Notes on a minibinder for an AlpA family regulator

The target was an AlpA family transcriptional regulator from Burkholderiales, or possibly one domain of it. Its binding site combined a largely hydrophobic helical face with neighbouring loops rich in charged and polar residues.

Target sequence: MNPPTQITYPAGALLRVSQICRNTKTGQPGLLPINRATWYKWIAAGRVPEGRKLGEKTTVWPIEQVLNIGHAADA

Starting binder, 83 residues: GNEIPLDDEDEELINWAKDQAEKFHKEYAAENPEEKKKIKLVKKEGKLIHRTAVRVLRKTGSMRAFMNEFMRLMKLLKKKIAQ

Predicted complex (target, then binder):
Amino acid sequence: MNPPTQITYPAGALLRVSQICRNTKTGQPGLLPINRATWYKWIAAGRVPEGRKLGEKTTVWPIEQVLNIGHAADA
Amino acid sequence: GNEIPLDDEDEELINWAKDQAEKFHKEYAAENPEEKKKIKLVKKEGKLIHRTAVRVLRKTGSMRAFMNEFMRLMKLLKKKIAQ
């Protein structure tokens, strides 16, 4: 359990992994206090849906989905 | 070829998995310095596992498919060398 992040985004924002997760190399904070390793494992486990391709260049997740991860049933 | 183009987030995942396989190899070697044959096996198999998972990502475009294959093969490797 970690304190709330100071990073804020508007409702409906679409976020990349670098915006969601803490960067363990630089210490740069993310929206969640977890690193990308945890995020990828959650995708594999089905706890988080795999991302949506936005155009041809990036994969994103809606902010509401990111914030609701602790409420996912069997994930 | 006919493979799905990779985006920046796909490349981040690929690099992350490469680092995980390298980390396991280094940790295994540090914890088991006398197991020279197994150290070489872990290094070789880690690279093969990564390449196999990358092929899955290029064919499917799915991070979940990549992660499931990578994690499955890494678990099998860990069981193989732990016997």

All structures here were computed models of the complex, and all binding outcomes were predictions drawn from them, not measurements. At the start, binder helices 1 and 3 lay against the face around target Tyr40, while the loop leading into helix 1 met the target loop spanning Lys53 to Thr59. Each mutant was compared with the working design, the best one so far.

1. Against the target, the L13R mutant was predicted to perform worse than the working design. Leu13, in binder helix 1, had rested against target Tyr40, and with arginine no reliable pose emerged. A charged side chain probably suited this aromatic surface poorly.

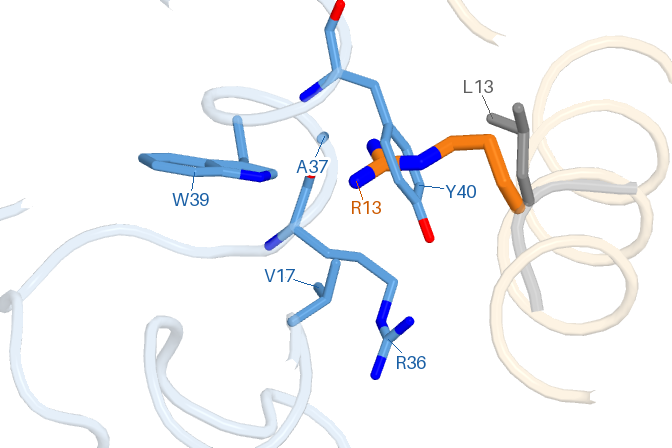
L13R overlaid on the earlier pose, with the old side chain gray, the new one orange, and target residues, including Val17, Arg36 and Tyr40, blue. Throughout, dashed lines are the polar contacts of just the one model drawn; only those that persist from model to model count as bonds in the text.

2. The W16Q mutant was expected to bind much more weakly than the working design. Trp16, a turn further along binder helix 1, had covered target Arg36, Ala37 and Tyr40. The mutant could not be placed with confidence, plausibly because glutamine lacked the broad ring surface.

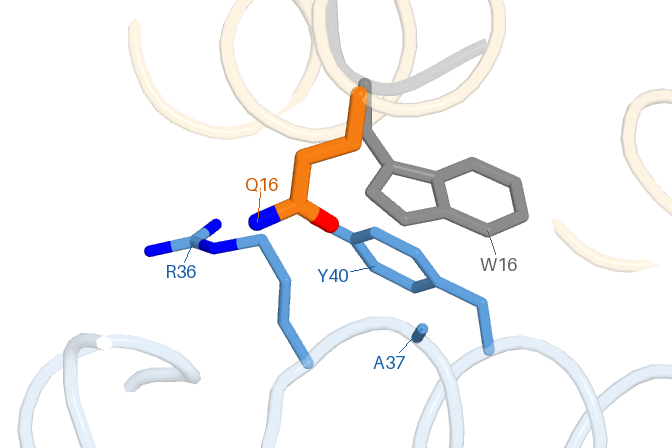
W16Q overlaid on the earlier pose, beside target Arg36, Ala37 and Tyr40.

3. With L13Y made, the binder was predicted to bind worse. Leucine's contact with target Tyr40 gave way to an uncertain complex. Tyrosine carried no charge, so size or shape probably mattered here too.

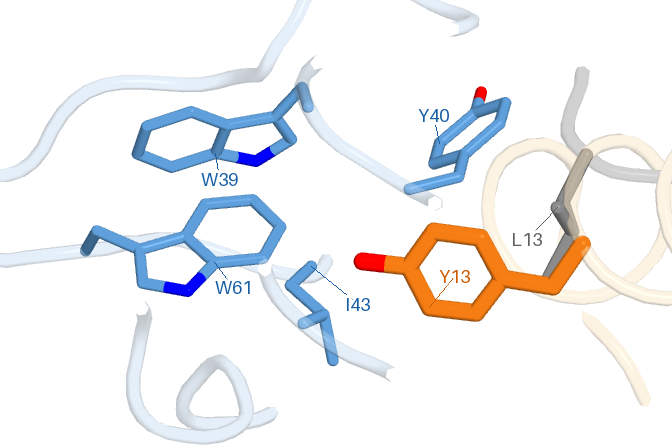
L13Y near target Trp39, Tyr40, Ile43 and Trp61.

4. M67N left the binder neither tighter nor looser in the prediction. Met67, in binder helix 3, had touched target Tyr40, Lys41 and Ala44, whereas asparagine reached only Tyr40. The pose also changed, so the tie did not show that the two side chains were interchangeable. Methionine stayed.

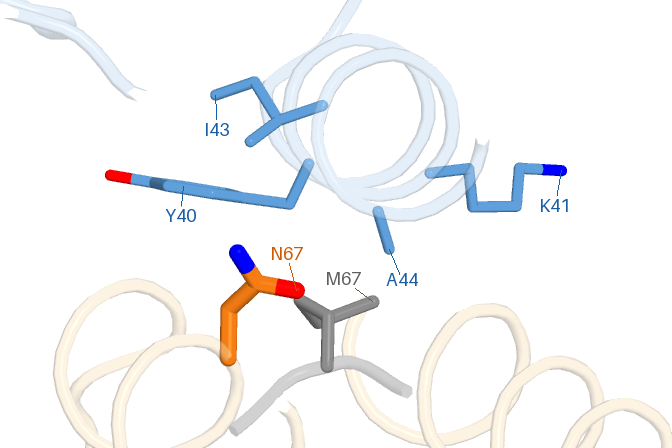
M67N with target Tyr40, Lys41, Ile43 and Ala44.

5. Once L13H was made, the modelled interaction was severely undermined. No dependable pose replaced the one in which leucine met target Tyr40. Arginine, tyrosine and histidine all brought polar groups, suggesting that this spot preferred a plain aliphatic side chain.

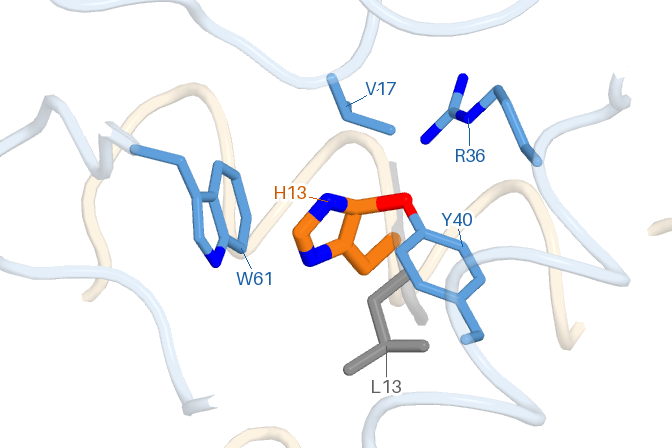
L13H among target Val17, Arg36, Tyr40 and Trp61.

6. The D7W mutant was predicted to perform on par with the working design. Asp7, in the binder loop before helix 1, had formed a salt bridge with target Lys53, touched Lys57 and Thr58, and hydrogen-bonded to Thr59. Tryptophan gave up the polar bonds and lay along target Lys53 and Gly55 through Thr58. Elsewhere, binder Glu9 gained a hydrogen bond to the target Thr59 backbone, and binder Met63 and Asn68 reached target Tyr40 and Ala44, respectively. Gains and losses may have cancelled, and the swap was not kept.

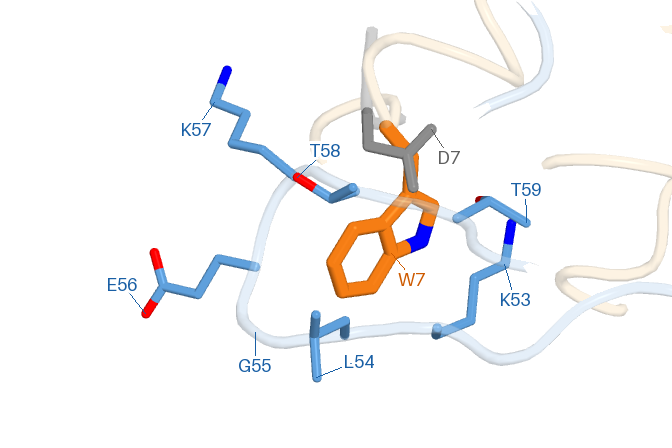
D7W beside target residues Lys53 to Thr59.

7. The D7Q mutant was expected to bind more tightly than the working design. Glutamine lost aspartate's salt bridge and its bonds to target Thr59, but nestled against target Lys53, Lys57 and Thr58 and hydrogen-bonded to the backbone of Glu56, Lys57 and Thr58. Binder Glu9 gained a bond to the target Thr59 backbone while losing touch with Val17. A neutral amide, able to both donate and accept hydrogen bonds, probably suited the loop's exposed backbone. D7Q entered the working design.

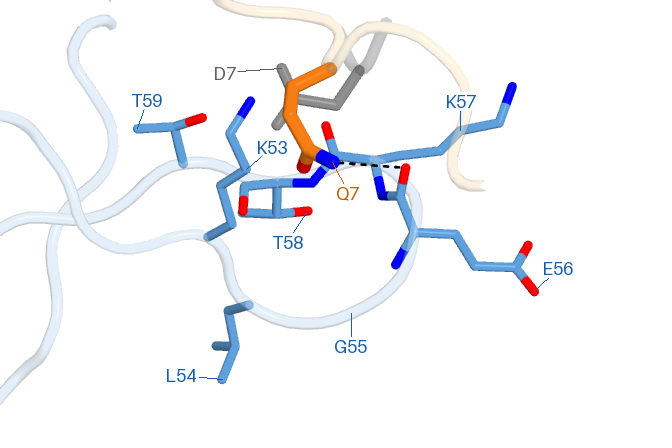
D7Q with the target loop from Lys53 to Thr59.

8. With E11Y made, the binder was predicted to bind about equally well. Neither residue at this helix 1 position made a lasting target contact. Binder Gln7 lost its bond to the target Glu56 backbone at no evident cost. Glutamate was retained.

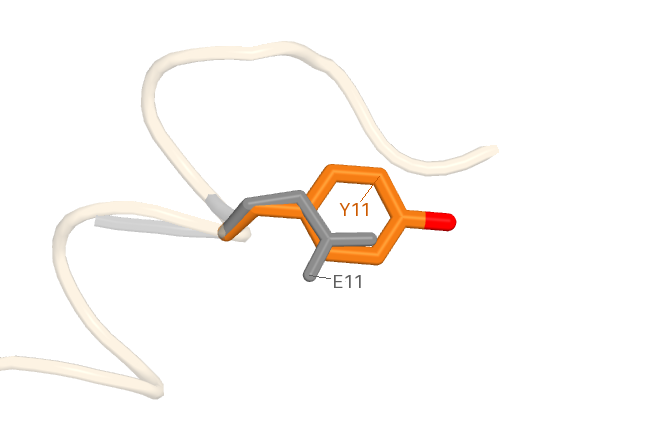
E11Y, with no target residue close enough to draw.

9. E9N made the binder looser in the prediction. In the working design, Glu9 of helix 1 formed a salt bridge with target Arg16 and both touched Thr59 and bonded to its backbone. The mutant had no trustworthy pose, perhaps because asparagine lacked the charge and reach for those contacts.

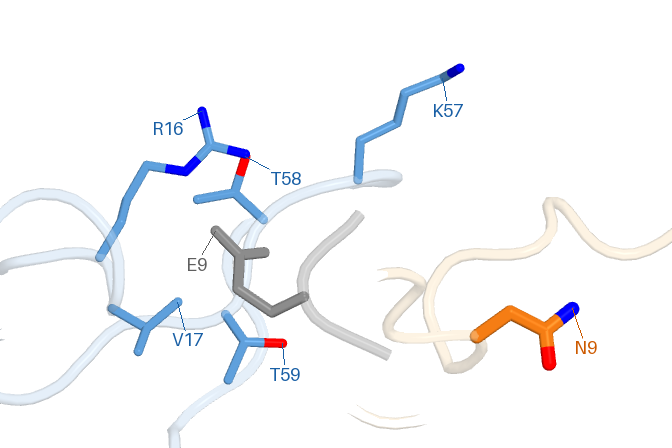
E9N overlaid on the earlier pose, near target Arg16, Val17 and Thr59.

10. Once W16F was made, the computed interaction was weakened. Binder Trp16 had lain against target Ala37 and Tyr40, and phenylalanine left the placement uncertain. Together with W16Q, this suggested that an aromatic ring alone was insufficient and that the larger indole mattered.

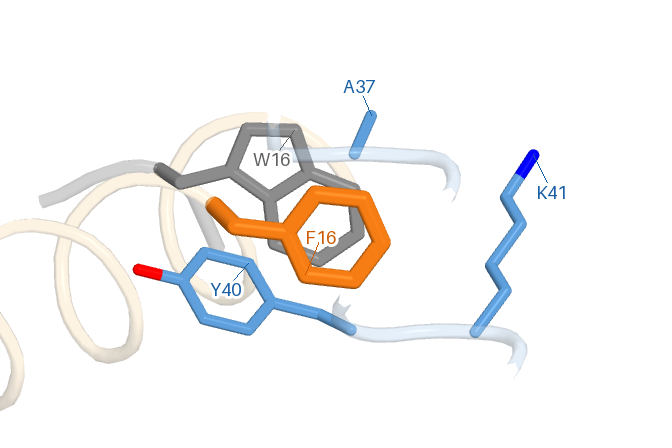
W16F beside target Ala37, Tyr40 and Lys41.

11. The T52S mutant was predicted to perform about as well as the working design. Neither threonine nor serine, in binder helix 2, engaged the target consistently, which probably explained why losing a methyl group mattered little. The swap was set aside.

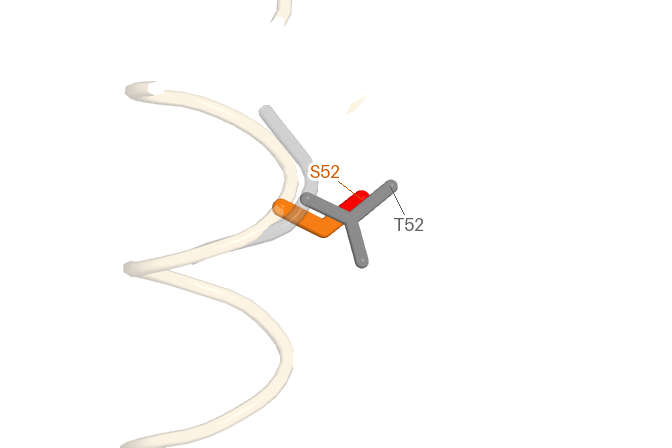
T52S, with no target residue near enough to appear.

12. The M71F mutant was expected to bind more weakly than the working design. Met71, in binder helix 3, had only grazed target Ala44, yet phenylalanine yielded no convincing complex. So marginal a contact did not explain the loss.

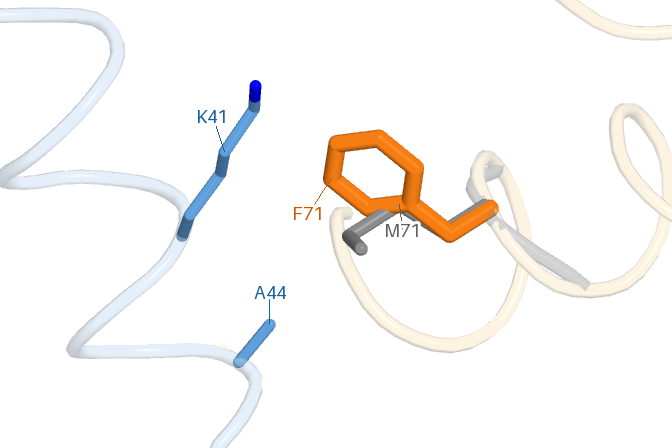
M71F overlaid on the earlier pose, near target Lys41 and Ala44.

13. With R64H made, the binder was predicted to bind far worse. Arg64, in binder helix 3, had hydrogen-bonded to the backbone of target Ile43 and Val48 and leaned on Ile43, Ala44 and Glu50. The mutant's position was unresolved. Histidine was probably too short to stand in for arginine's long stem and hydrogen-donating tip.

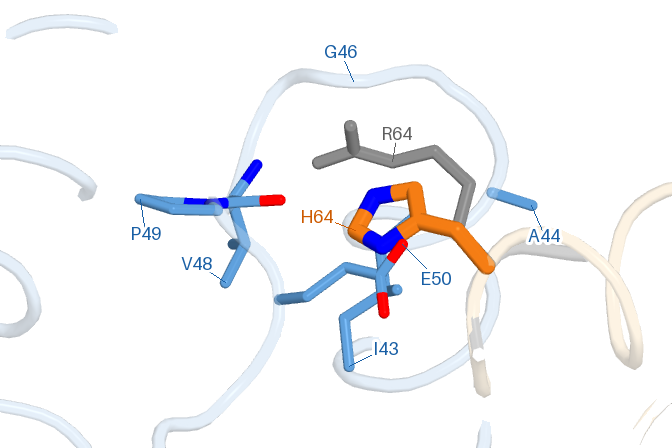
R64H overlaid on the earlier pose, with target Ile43, Ala44, Val48 and Glu50.

14. E9K made the binder much looser in the prediction. Glutamate had paired with target Arg16 and bonded to the Thr59 backbone, while lysine gave no reliable pose. Reversing the charge presumably turned attraction to that arginine into repulsion, consistent with a larger loss than for neutral asparagine.

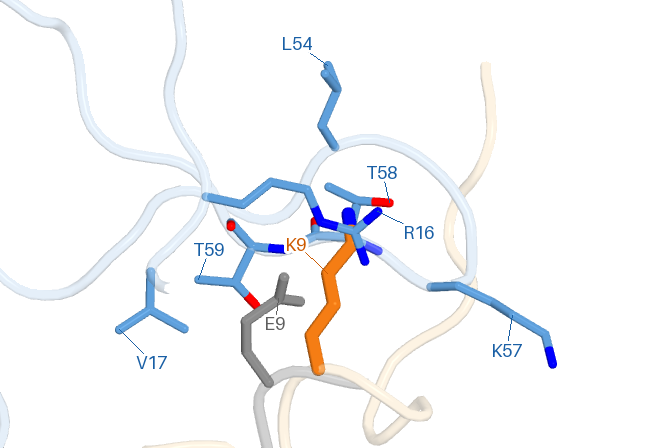
E9K overlaid on the earlier pose, beside target Arg16, Val17, Lys57 and Thr59.

15. Once Q7S was made, the modelled interaction was greatly strengthened. Serine kept the contacts with target Lys53, Lys57 and Thr58 but exchanged glutamine's backbone bonds for a hydrogen bond to Thr59. Binder Pro5 also came to rest on target Glu56. A small, neutral hydroxyl side chain may have let the two loops fit more closely, although the contacts did not fully explain the size of the gain. Q7S was carried forward.

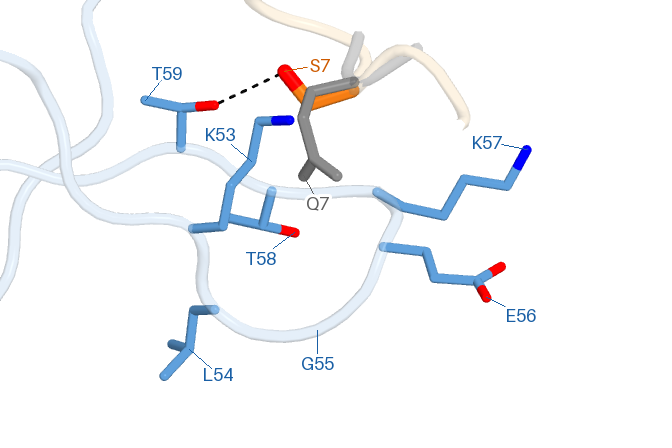
Q7S alongside target residues Lys53 to Thr59.

16. The E9F mutant was predicted to perform far worse than the working design. Phenylalanine still touched target Val17 and Thr59 and added Trp39, Tyr40, Ile43 and Trp61, but forfeited the Arg16 salt bridge and the Thr59 backbone bond. Binder Asp8 also lost its salt bridge to target Arg16, and binder Ser7 and Met63 parted from target Lys53 and Trp61, respectively. Binder Arg64 gained contacts with target Ile43, Val48 and Glu50. The added contacts apparently could not replace the charge pairing, in line with E9N and E9K.

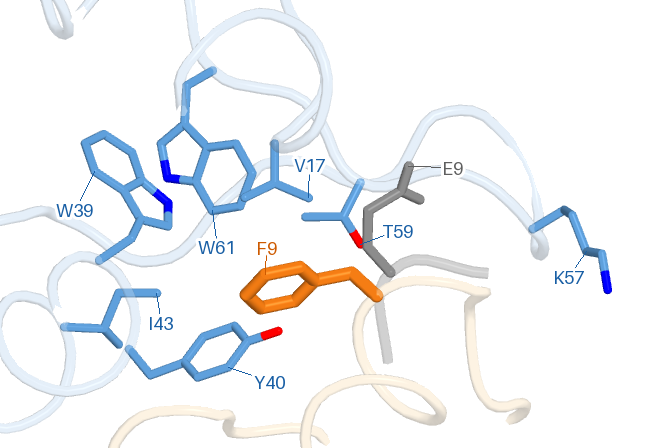
E9F among target Val17, Trp39, Tyr40, Ile43, Thr59 and Trp61.

17. The M63K mutant was expected to bind much more weakly than the working design. Met63, in binder helix 3, had sat against target Ile43 and Trp61. Lysine instead touched target Tyr40 and Thr59, hydrogen-bonding to the latter, while its backbone stayed bonded to Glu50. Binder Arg64 gained packing against target Glu50, but binder Trp16 lost target Tyr40 and binder Ser7 lost target Lys53. The charge probably suited the hydrophobic patch poorly and disturbed the surrounding fit.

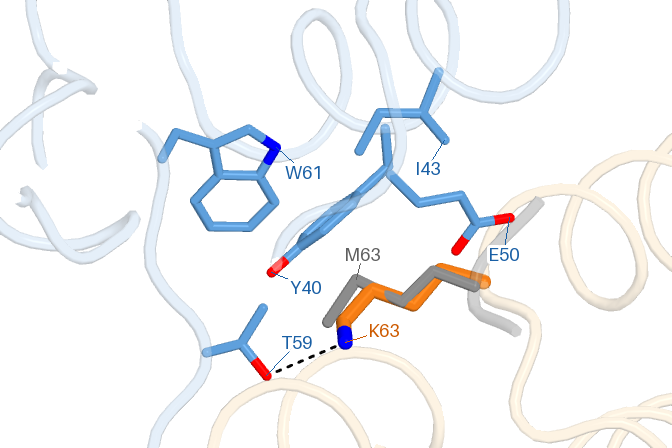
M63K with target Tyr40, Ile43, Glu50, Thr59 and Trp61.

The best design came from mutant 15 and differed from the start only by D7S, reached by way of glutamine. It was predicted to bind far better than the starting binder, and its interface was modelled with confidence.

Final sequence: GNEIPLSDEDEELINWAKDQAEKFHKEYAAENPEEKKKIKLVKKEGKLIHRTAVRVLRKTGSMRAFMNEFMRLMKLLKKKIAQ

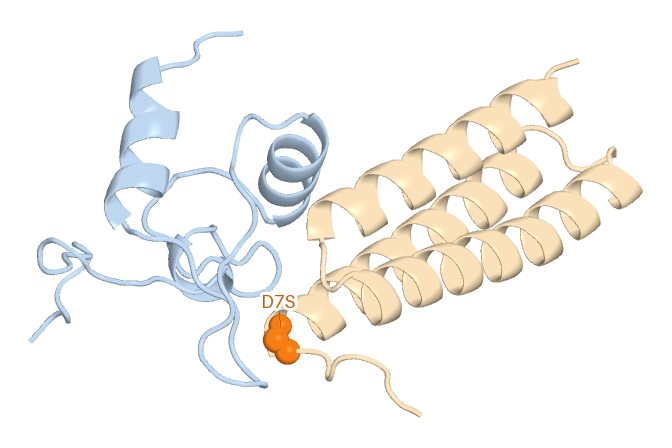
The whole final complex, with the target pale blue, the binder pale orange and the changed side chain, binder Ser7, as orange spheres.

Along the target's Lys53 to Thr59 loop, the predictions favoured a neutral hydrogen-bonding residue at binder position 7, with small serine the best tried. They also favoured glutamate at position 9, opposite target Arg16. On the hydrophobic face, they preferred aliphatic Leu13 and broad Trp16 of the binder against target Tyr40, nonpolar Met63 against target Ile43 and Trp61, and long Arg64 beside target Ile43 and Ala44. Binder positions 11 and 52 tolerated the swaps tried, as did position 67, though with a changed pose. In the binder, the predictions argued against removing the negative charge at 9, placing polar or charged groups at 13 or 63, shrinking 16 or 64, and introducing phenylalanine at 71.